# Mutating a nanobody against a Porphyromonas DUF4248 protein

The starting design was a 121-residue nanobody set against a largely helical site on a DUF4248 domain-containing protein from Porphyromonas. The target sequence may represent just one domain of that protein.

Target: MSELQFFKMVSPKGVRDTGVIPDKLPPLPEVLARNQGVKSTACLYFPDISPKSASRALRREIAGYPKLRTALEEVNWHPRKRSFTTLQLQLIVHYMGQPL

Starting nanobody: QVQLQESGGGVVGPGGSLRLACAFSGRTDRVRVVAWFRQTPGEERDFVAAIDLKFGDTSYGDFVEGRFTITRDNAKNTVNLQMNFLKPEDTADYYCAAKRFFSDNSEFDYWGQGTQVTVSS

This is the structural model for those sequences.
């Protein structure tokens, strides 16, 4: 059993809806700003595997994280895109944490 | 490069309480989700509880039925599992585990050695 869905969309208790795009986003780290390609970004998050495998791993992490996936979709990122805008990368840092 | 160590296991009577702790060290910036699992010999591991250390979301296995509470103590790099109203069927080895990313597609890469909980009269 390799993957478990521990944080499914579970019964909120009358919680106010908040958007998946926060009002404040972290500044984009310079290491990400230098090359905003999906493969380049993925290599920073997954440095110990090949660039192709890293790109696939990052896409799988996005697909398996509903709030991140929805936030990226709202700002026009789709899985076929090969790069991220600055806003899209700021969302990735917000939800996934710092690279490296 | 994350080390996990469970503590707090022991023997209690039915209806009793125990508090398990999972202390983590090393690359603690790589600890995003901490979870508890349990296992009896010859059976697969059962999911008990998980906590997202960034946003505080928690999740519980169905059998918990509100009896357990997972919490974090960032001052001590520790995640605790408060176990109340213990039943004999809660007898198992309890393991903490951690992973770097929140995504359901990521795997738990770091595991503790386990701590035994025994519920008997």
């Amino acid at each position: 059993m390799s993957e478990l869905q521990f944080f499914k969309m579970v019964s909120p208790k009358g919680v106010r809806d908040t958007g998946v795009i926060p009002d404040k986003l972290p500044p984009l780290p310079e290491v990400l700003a230098r090359n905003q390609g999906v493969k380049s970004t993925a290599c920073l998050y997954f440095p110990d595997i090949s660039p192709k495998s890293a790109s696939r791993a990052l896409r799988r992490e996005i697909a398996g994280y509903p709030k991140l996936r929805t936030a990226l979709e709202e700002v026009n990122w789709h899985p076929r895109k090969r790069s991220f805008t600055t806003l899209q990368l700021q969302l990735i840092v917000h939800y996934m944490g710092q690279p490296l | 490069q994350v080390q996990l160590q469970e503590s707090g296991g022991g023997v209690v009577g039915p209806g009793g309480s125990l508090r398990l702790a999972c202390a983590f060290s090393g690359r603690t910036d790589r600890v995003r989700v901490v979870a508890w699992f349990r296992q009896t010999p010859g059976e697969e591991r059962d999911f008990v509880a998980a906590i997202d250390l960034k946003f505080g979301d928690t999740s519980y296995g169905d059998f918990v039925e509100g009896r357990f509470t997972i919490t974090r103590d960032n001052a001590k790099n520790t995640v605790n599992l408060q176990m109340n109203f213990l039943k004999p069927e809660d007898t198992a080895d309890y393991y903490c585990a951690a992973k770097r990313f929140f995504s359901d597609n990521s795997e738990f890469d770091y595991w503790g050695q386990g701590t035994q909980v025994t519920v008997s009269s």

Numbering runs sequentially along each chain rather than by an antibody scheme. Every structure and binding effect here was computed, not measured.

The binder's CDR3 lay across the target's Y45, F46, E61, G64, Y65 and M96. CDR1 and CDR2 reached target H94 and Y95, while CDR2, CDR3 and framework residue F47 packed around target F6 and F7. A script chose the mutations, all in the binder, and each candidate was built on the best design so far, the incumbent.

## 1. A50S + D57P + F101L + E107M

In CDR2, A50 packed against target F7 and D57 grazed target K67. In CDR3, F101 nestled among the target's Y45, F46, E61 and M96, while E107 had no lasting partner. The predicted effect was a large impairment.

No reliable pose emerged. Leucine may have underfilled the aromatic patch occupied by F101, though any of the four mutations could have contributed.

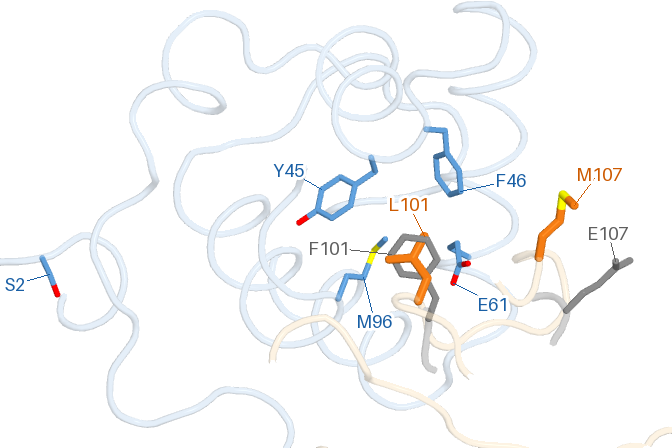
F101L and E107M near target Y45, F46, E61 and M96, with old side chains gray, new ones orange and target residues blue. In every panel, a dashed line is a polar contact in that particular model; some don't hold up in repeat predictions, and the text doesn't count them.

## 2. D52W + D104M + S106N + E107Q

D104 shared a backbone hydrogen bond with target G64, and S106 brushed target E61. Neither E107 nor CDR2's D52 made steady contact. The modelled hold became much looser.

The binder could not be placed with confidence. The old contacts explain little, although tryptophan may have crowded CDR2.

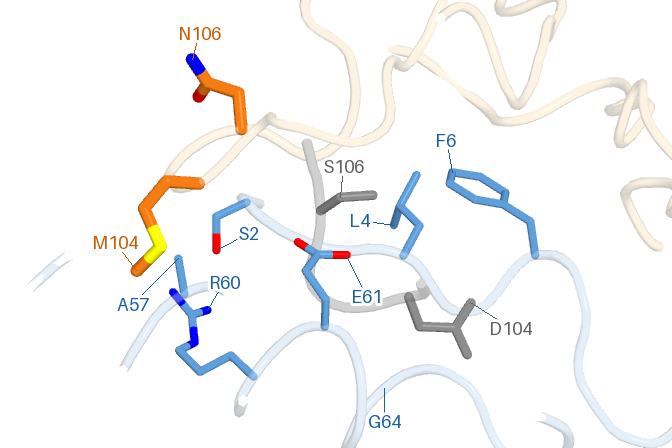
D104M and S106N, overlaid on the earlier pose, near target F6, E61 and G64.

## 3. D52Y + K54R + N105M + F108L

K54 hydrogen-bonded to the backbone of target H94, N105 skimmed target R60 and G64, and F108 packed on target F6. D52 had no regular partner. This variant was dropped, predicted to bind far worse.

Its pose was uncertain. Losing the ring at 108 or adding one at 52 might have been responsible.

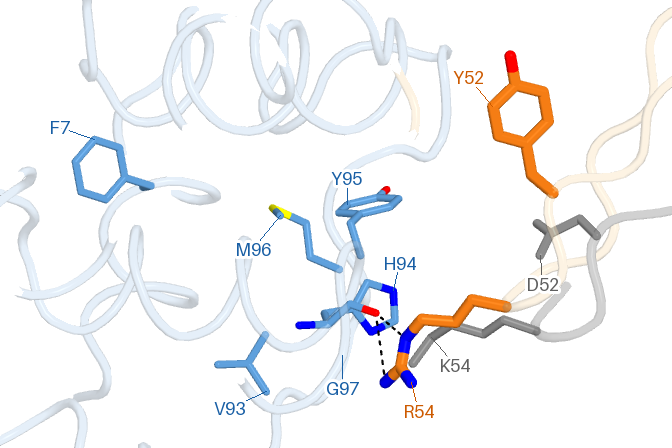
K54R and D52Y near target V93, H94 and Y95.

## 4. R32W + F55Y + S103H + S106R

CDR1's R32 hydrogen-bonded to target Y65 and the Y95 backbone, and F55 rested on target Y95. S103 hydrogen-bonded to target E61 and packed against it and G64, while S106 only grazed E61. Predicted affinity fell far below the incumbent's.

No convincing complex formed. Histidine may have been too large for serine's place against the helix.

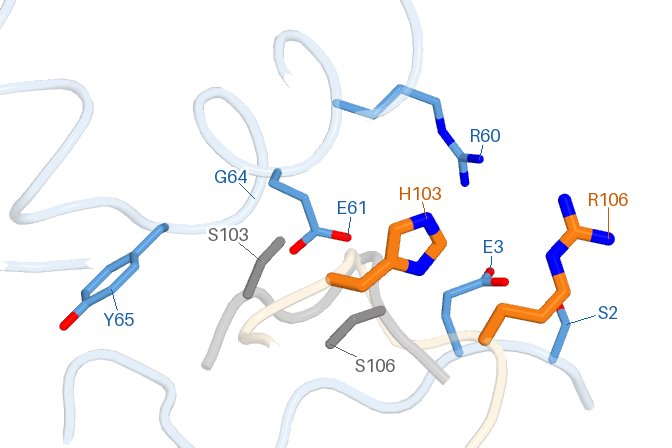
S103H and S106R, overlaid on the earlier pose, near target E61 and G64.

## 5. F55Y + S103L

This pair added a hydroxyl to the ring on target Y95 and removed one from the residue beside target E61 and G64. The computed result was a severe impairment.

The pose was again unresolved. Leucine is bulkier than serine and has no side-chain hydrogen-bond donor, but F55Y could equally have been the problem.

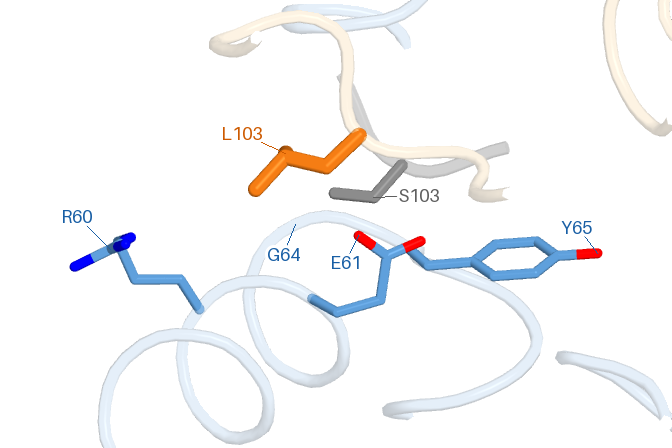
S103L near target R60, E61, G64 and Y65.

## 6. K54P + D104E

Both original residues bonded to the target's backbone, K54 at H94 and D104 at G64. The predicted grip was far looser.

No dependable pose was found. Proline removes lysine's hydrogen-bond donors and restricts the backbone, which may have distorted CDR2.

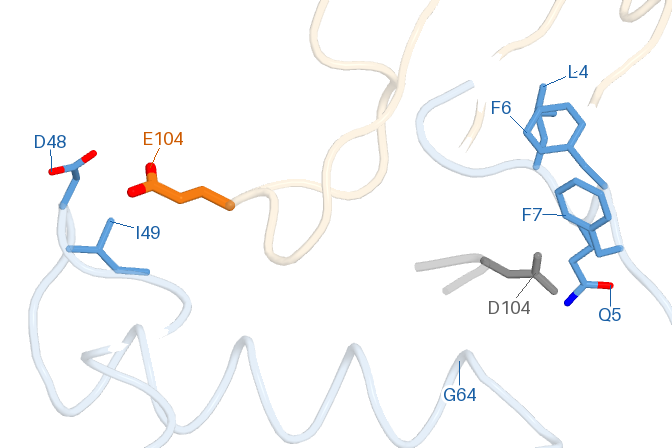
D104E, overlaid on the earlier pose, near target F6, F7 and G64.

## 7. F55L + N105D

F55 lay against target Y95, and N105 lightly touched target R60 and G64. The variant was discarded, with much weaker binding expected.

Its placement was unclear. Leucine kept the hydrophobic character without the flat ring, so shape may matter at 55, unless the new charge at 105 did the damage.

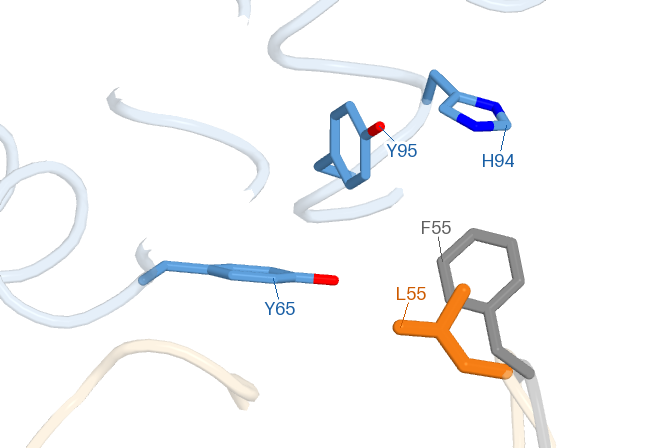
F55L, overlaid on the earlier pose, near target Y65, H94 and Y95.

## 8. V33K + F55V + S103N + N105Y

CDR1's V33 just reached target F7, and F55 packed on target Y95. S103 and N105 sat along the target helix carrying R60, E61 and G64. Computed affinity stood far below the incumbent's.

There was no trustworthy pose. Less packing at 55, more bulk along the helix and a charge beside target F7 were all plausible causes.

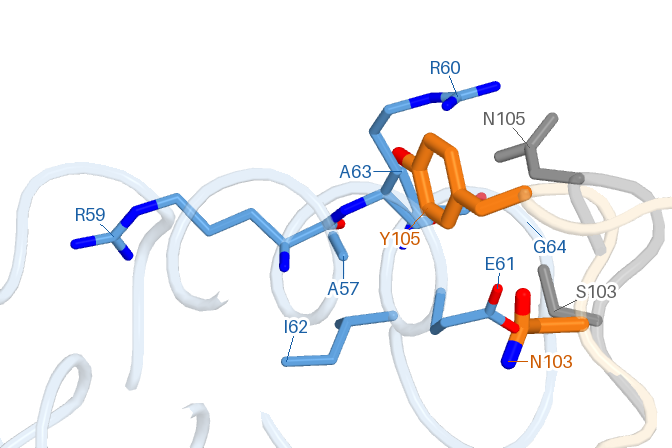
S103N and N105Y, overlaid on the earlier pose, near target R60, E61 and G64.

## 9. R32F + S59E

R32 supplied hydrogen bonds to target Y65 and Y95, and CDR2's S59 packed on target F7. The prediction was a wash, so the incumbent stayed.

The binder shifted. F32 packed on target Y65, E59 had no steady partner, and binder F102 gained packing on target G64 and P66. The new packing apparently offset the lost contacts.

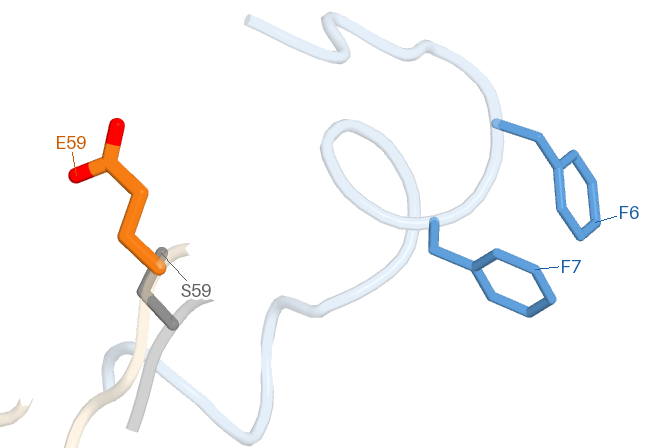
S59E near target F6 and F7.

## 10. D52E + F55N

D52 made no consistent contact, while F55 leaned on target Y95. The modelled hold loosened sharply.

No clear pose resulted. A small polar amide was probably a poor substitute for the ring, although D52E was not tested alone.

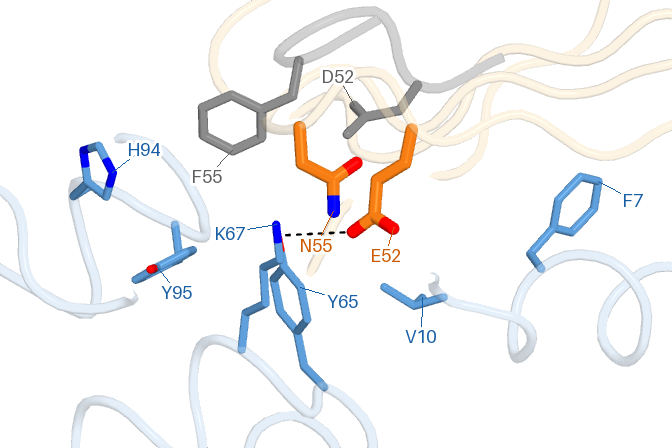
F55N and D52E near target Y65, H94 and Y95.

## 11. R32P + D52Y + S59F + N105F

R32 bonded to target Y65 and Y95, S59 met target F7, and N105 brushed target R60 and G64. D52 lacked a stable partner. This one was dropped as a far weaker predicted binder.

It found no credible placement. A proline and three new rings may have disrupted the loops.

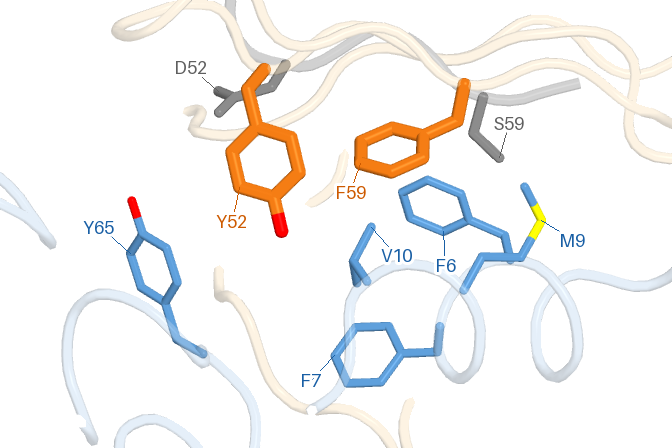
S59F and D52Y near target F6, F7, M9 and Y65.

## 12. T58K + D104N

CDR2's T58 had no steady contact, and D104 made its backbone bond to target G64. Predicted affinity was about level with the incumbent's, and neither mutation was kept.

K58 found no partner either, and N104 only skimmed the target's L4, Q5, F7 and G64. Neither the aspartate's charge nor that bond appeared essential.

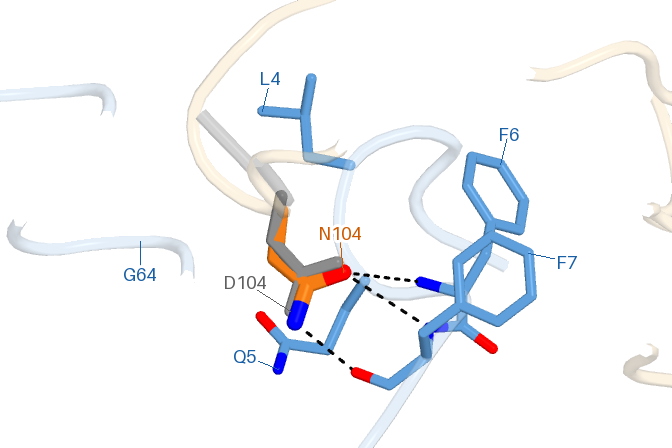
D104N near target L4, Q5, F7 and G64.

## 13. I51V + D52M + F55H + S103K

I51 and D52 had no lasting target contacts. F55 packed on target Y95, and S103 fitted against target E61 and G64. The forecast was a major impairment.

No pose was convincing. Lysine could in principle have paired with target E61, but may have been too long, and F55 was lost as well.

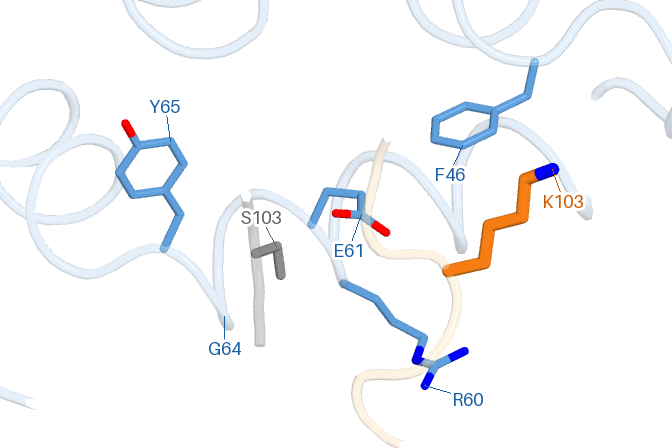
S103K, overlaid on the earlier pose, near target E61, G64 and Y65.

## 14. F102G + F108L

These CDR3 rings packed on the target's Y65 and F6, respectively. The computed hold was much looser.

The complex could not be modelled reliably. Removing both rings probably cost packing, and glycine may have made the loop floppier.

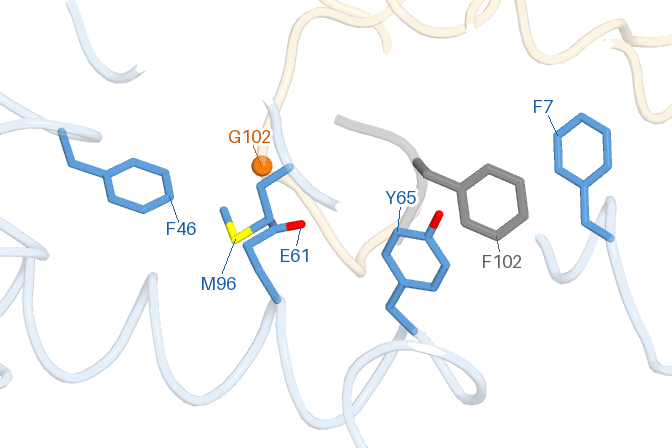
F102G, overlaid on the earlier pose, near target F46, E61 and Y65.

## 15. K54R + E107A

K54 bonded to the backbone of target H94, while E107 had no steady partner. The variant was a keeper, predicted to bind better, and became the incumbent.

R54 bonded to the backbone of both target V93 and H94, and A107 grazed target E3. Arginine's extra donors may suit this helix end, and alanine may have relieved repulsion from E3. The two effects were not separated, but K54R was probably not what sank candidate 3.

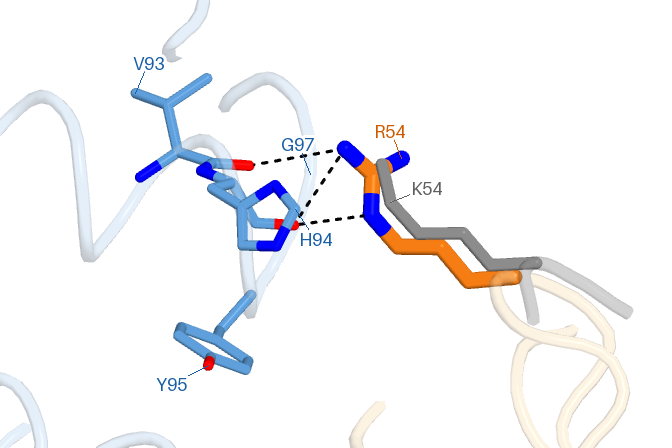
K54R near target V93, H94 and Y95.

## 16. A50Y + R54V + S103E + N105G

In the new incumbent, A50 packed on target F7 and R54 bonded to target V93 and H94. S103 packed on target E61 and G64, with a backbone hydrogen bond to E61, and N105 bonded to the target's R60 backbone. Expected affinity dropped far below the incumbent's.

No reliable pose remained. Valine could not replace arginine's bonds, and glutamate placed like charges together at target E61. Either might have hurt.

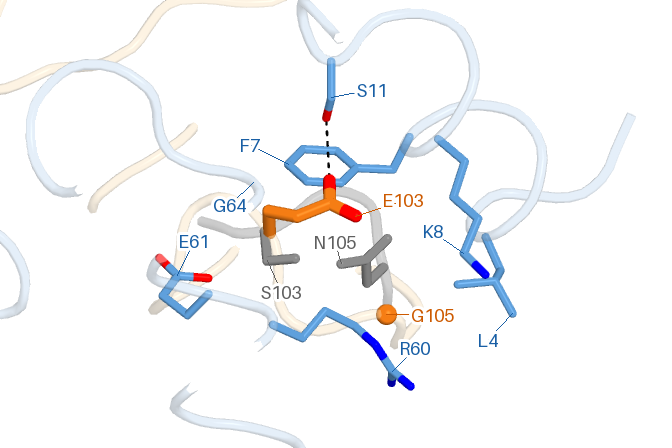
S103E and N105G near target R60, E61 and G64.

## 17. D29S + R30E + F102W + D104L

In CDR1, D29 packed on target L100 and R30 grazed it. F102 packed on target M9 and Y65, with a backbone bond to target E61. D104 now only brushed the target's L4, Q5, F7 and G64. The predicted effect was an improvement, and all four mutations were kept.

E30 took over the packing on target L100 as S29 eased away. W102 covered target F6, M9, Y65 and P66. L104 packed on target E3, F6 and F7 and restored the backbone bond to G64. Elsewhere, binder V33 met target F6, F47 met target Q5, and D57 formed a salt bridge with target K67. Fuller hydrophobic coverage plausibly helped, though no mutation was isolated.

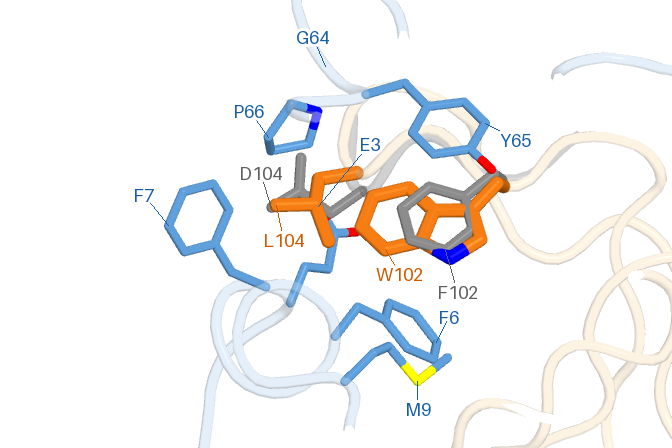
F102W and D104L near target F6, F7, M9, Y65 and P66.

## What this target wants

The best design carried D29S + R30E + K54R + F102W + D104L + E107A. It was predicted to bind far better than the start, with moderate confidence in its interface.

Final nanobody: QVQLQESGGGVVGPGGSLRLACAFSGRTSEVRVVAWFRQTPGEERDFVAAIDLRFGDTSYGDFVEGRFTITRDNAKNTVNLQMNFLKPEDTADYYCAAKRFWSLNSAFDYWGQGTQVTVSS

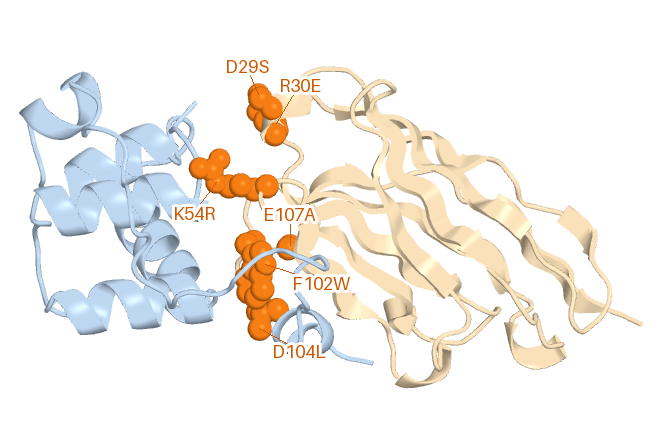
The final complex, with the target pale blue, the binder pale orange and mutated side chains as orange spheres.

The predictions favor an aromatic and hydrophobic core: binder F101 against target Y45, F46 and M96, W102 and L104 around target F6, supported by F47 and F108, and F55 against target H94 and Y95. Polar contacts complete the interface, with binder R54 and R32 on the target's H94 and Y95 backbone, S103 and N105 along its R60–G64 stretch, and D57 at its S11 and K67. Phenylalanine also appeared tolerable at 32.

They argue against enlarging S103, replacing F55, D52 or N105, or removing CDR3's rings. Every candidate that did so was predicted to bind far worse, although each carried other mutations too. Position 104 seemed more adaptable, appearing as asparagine in a neutral candidate and leucine in the best, though candidates with methionine or glutamate there fared poorly.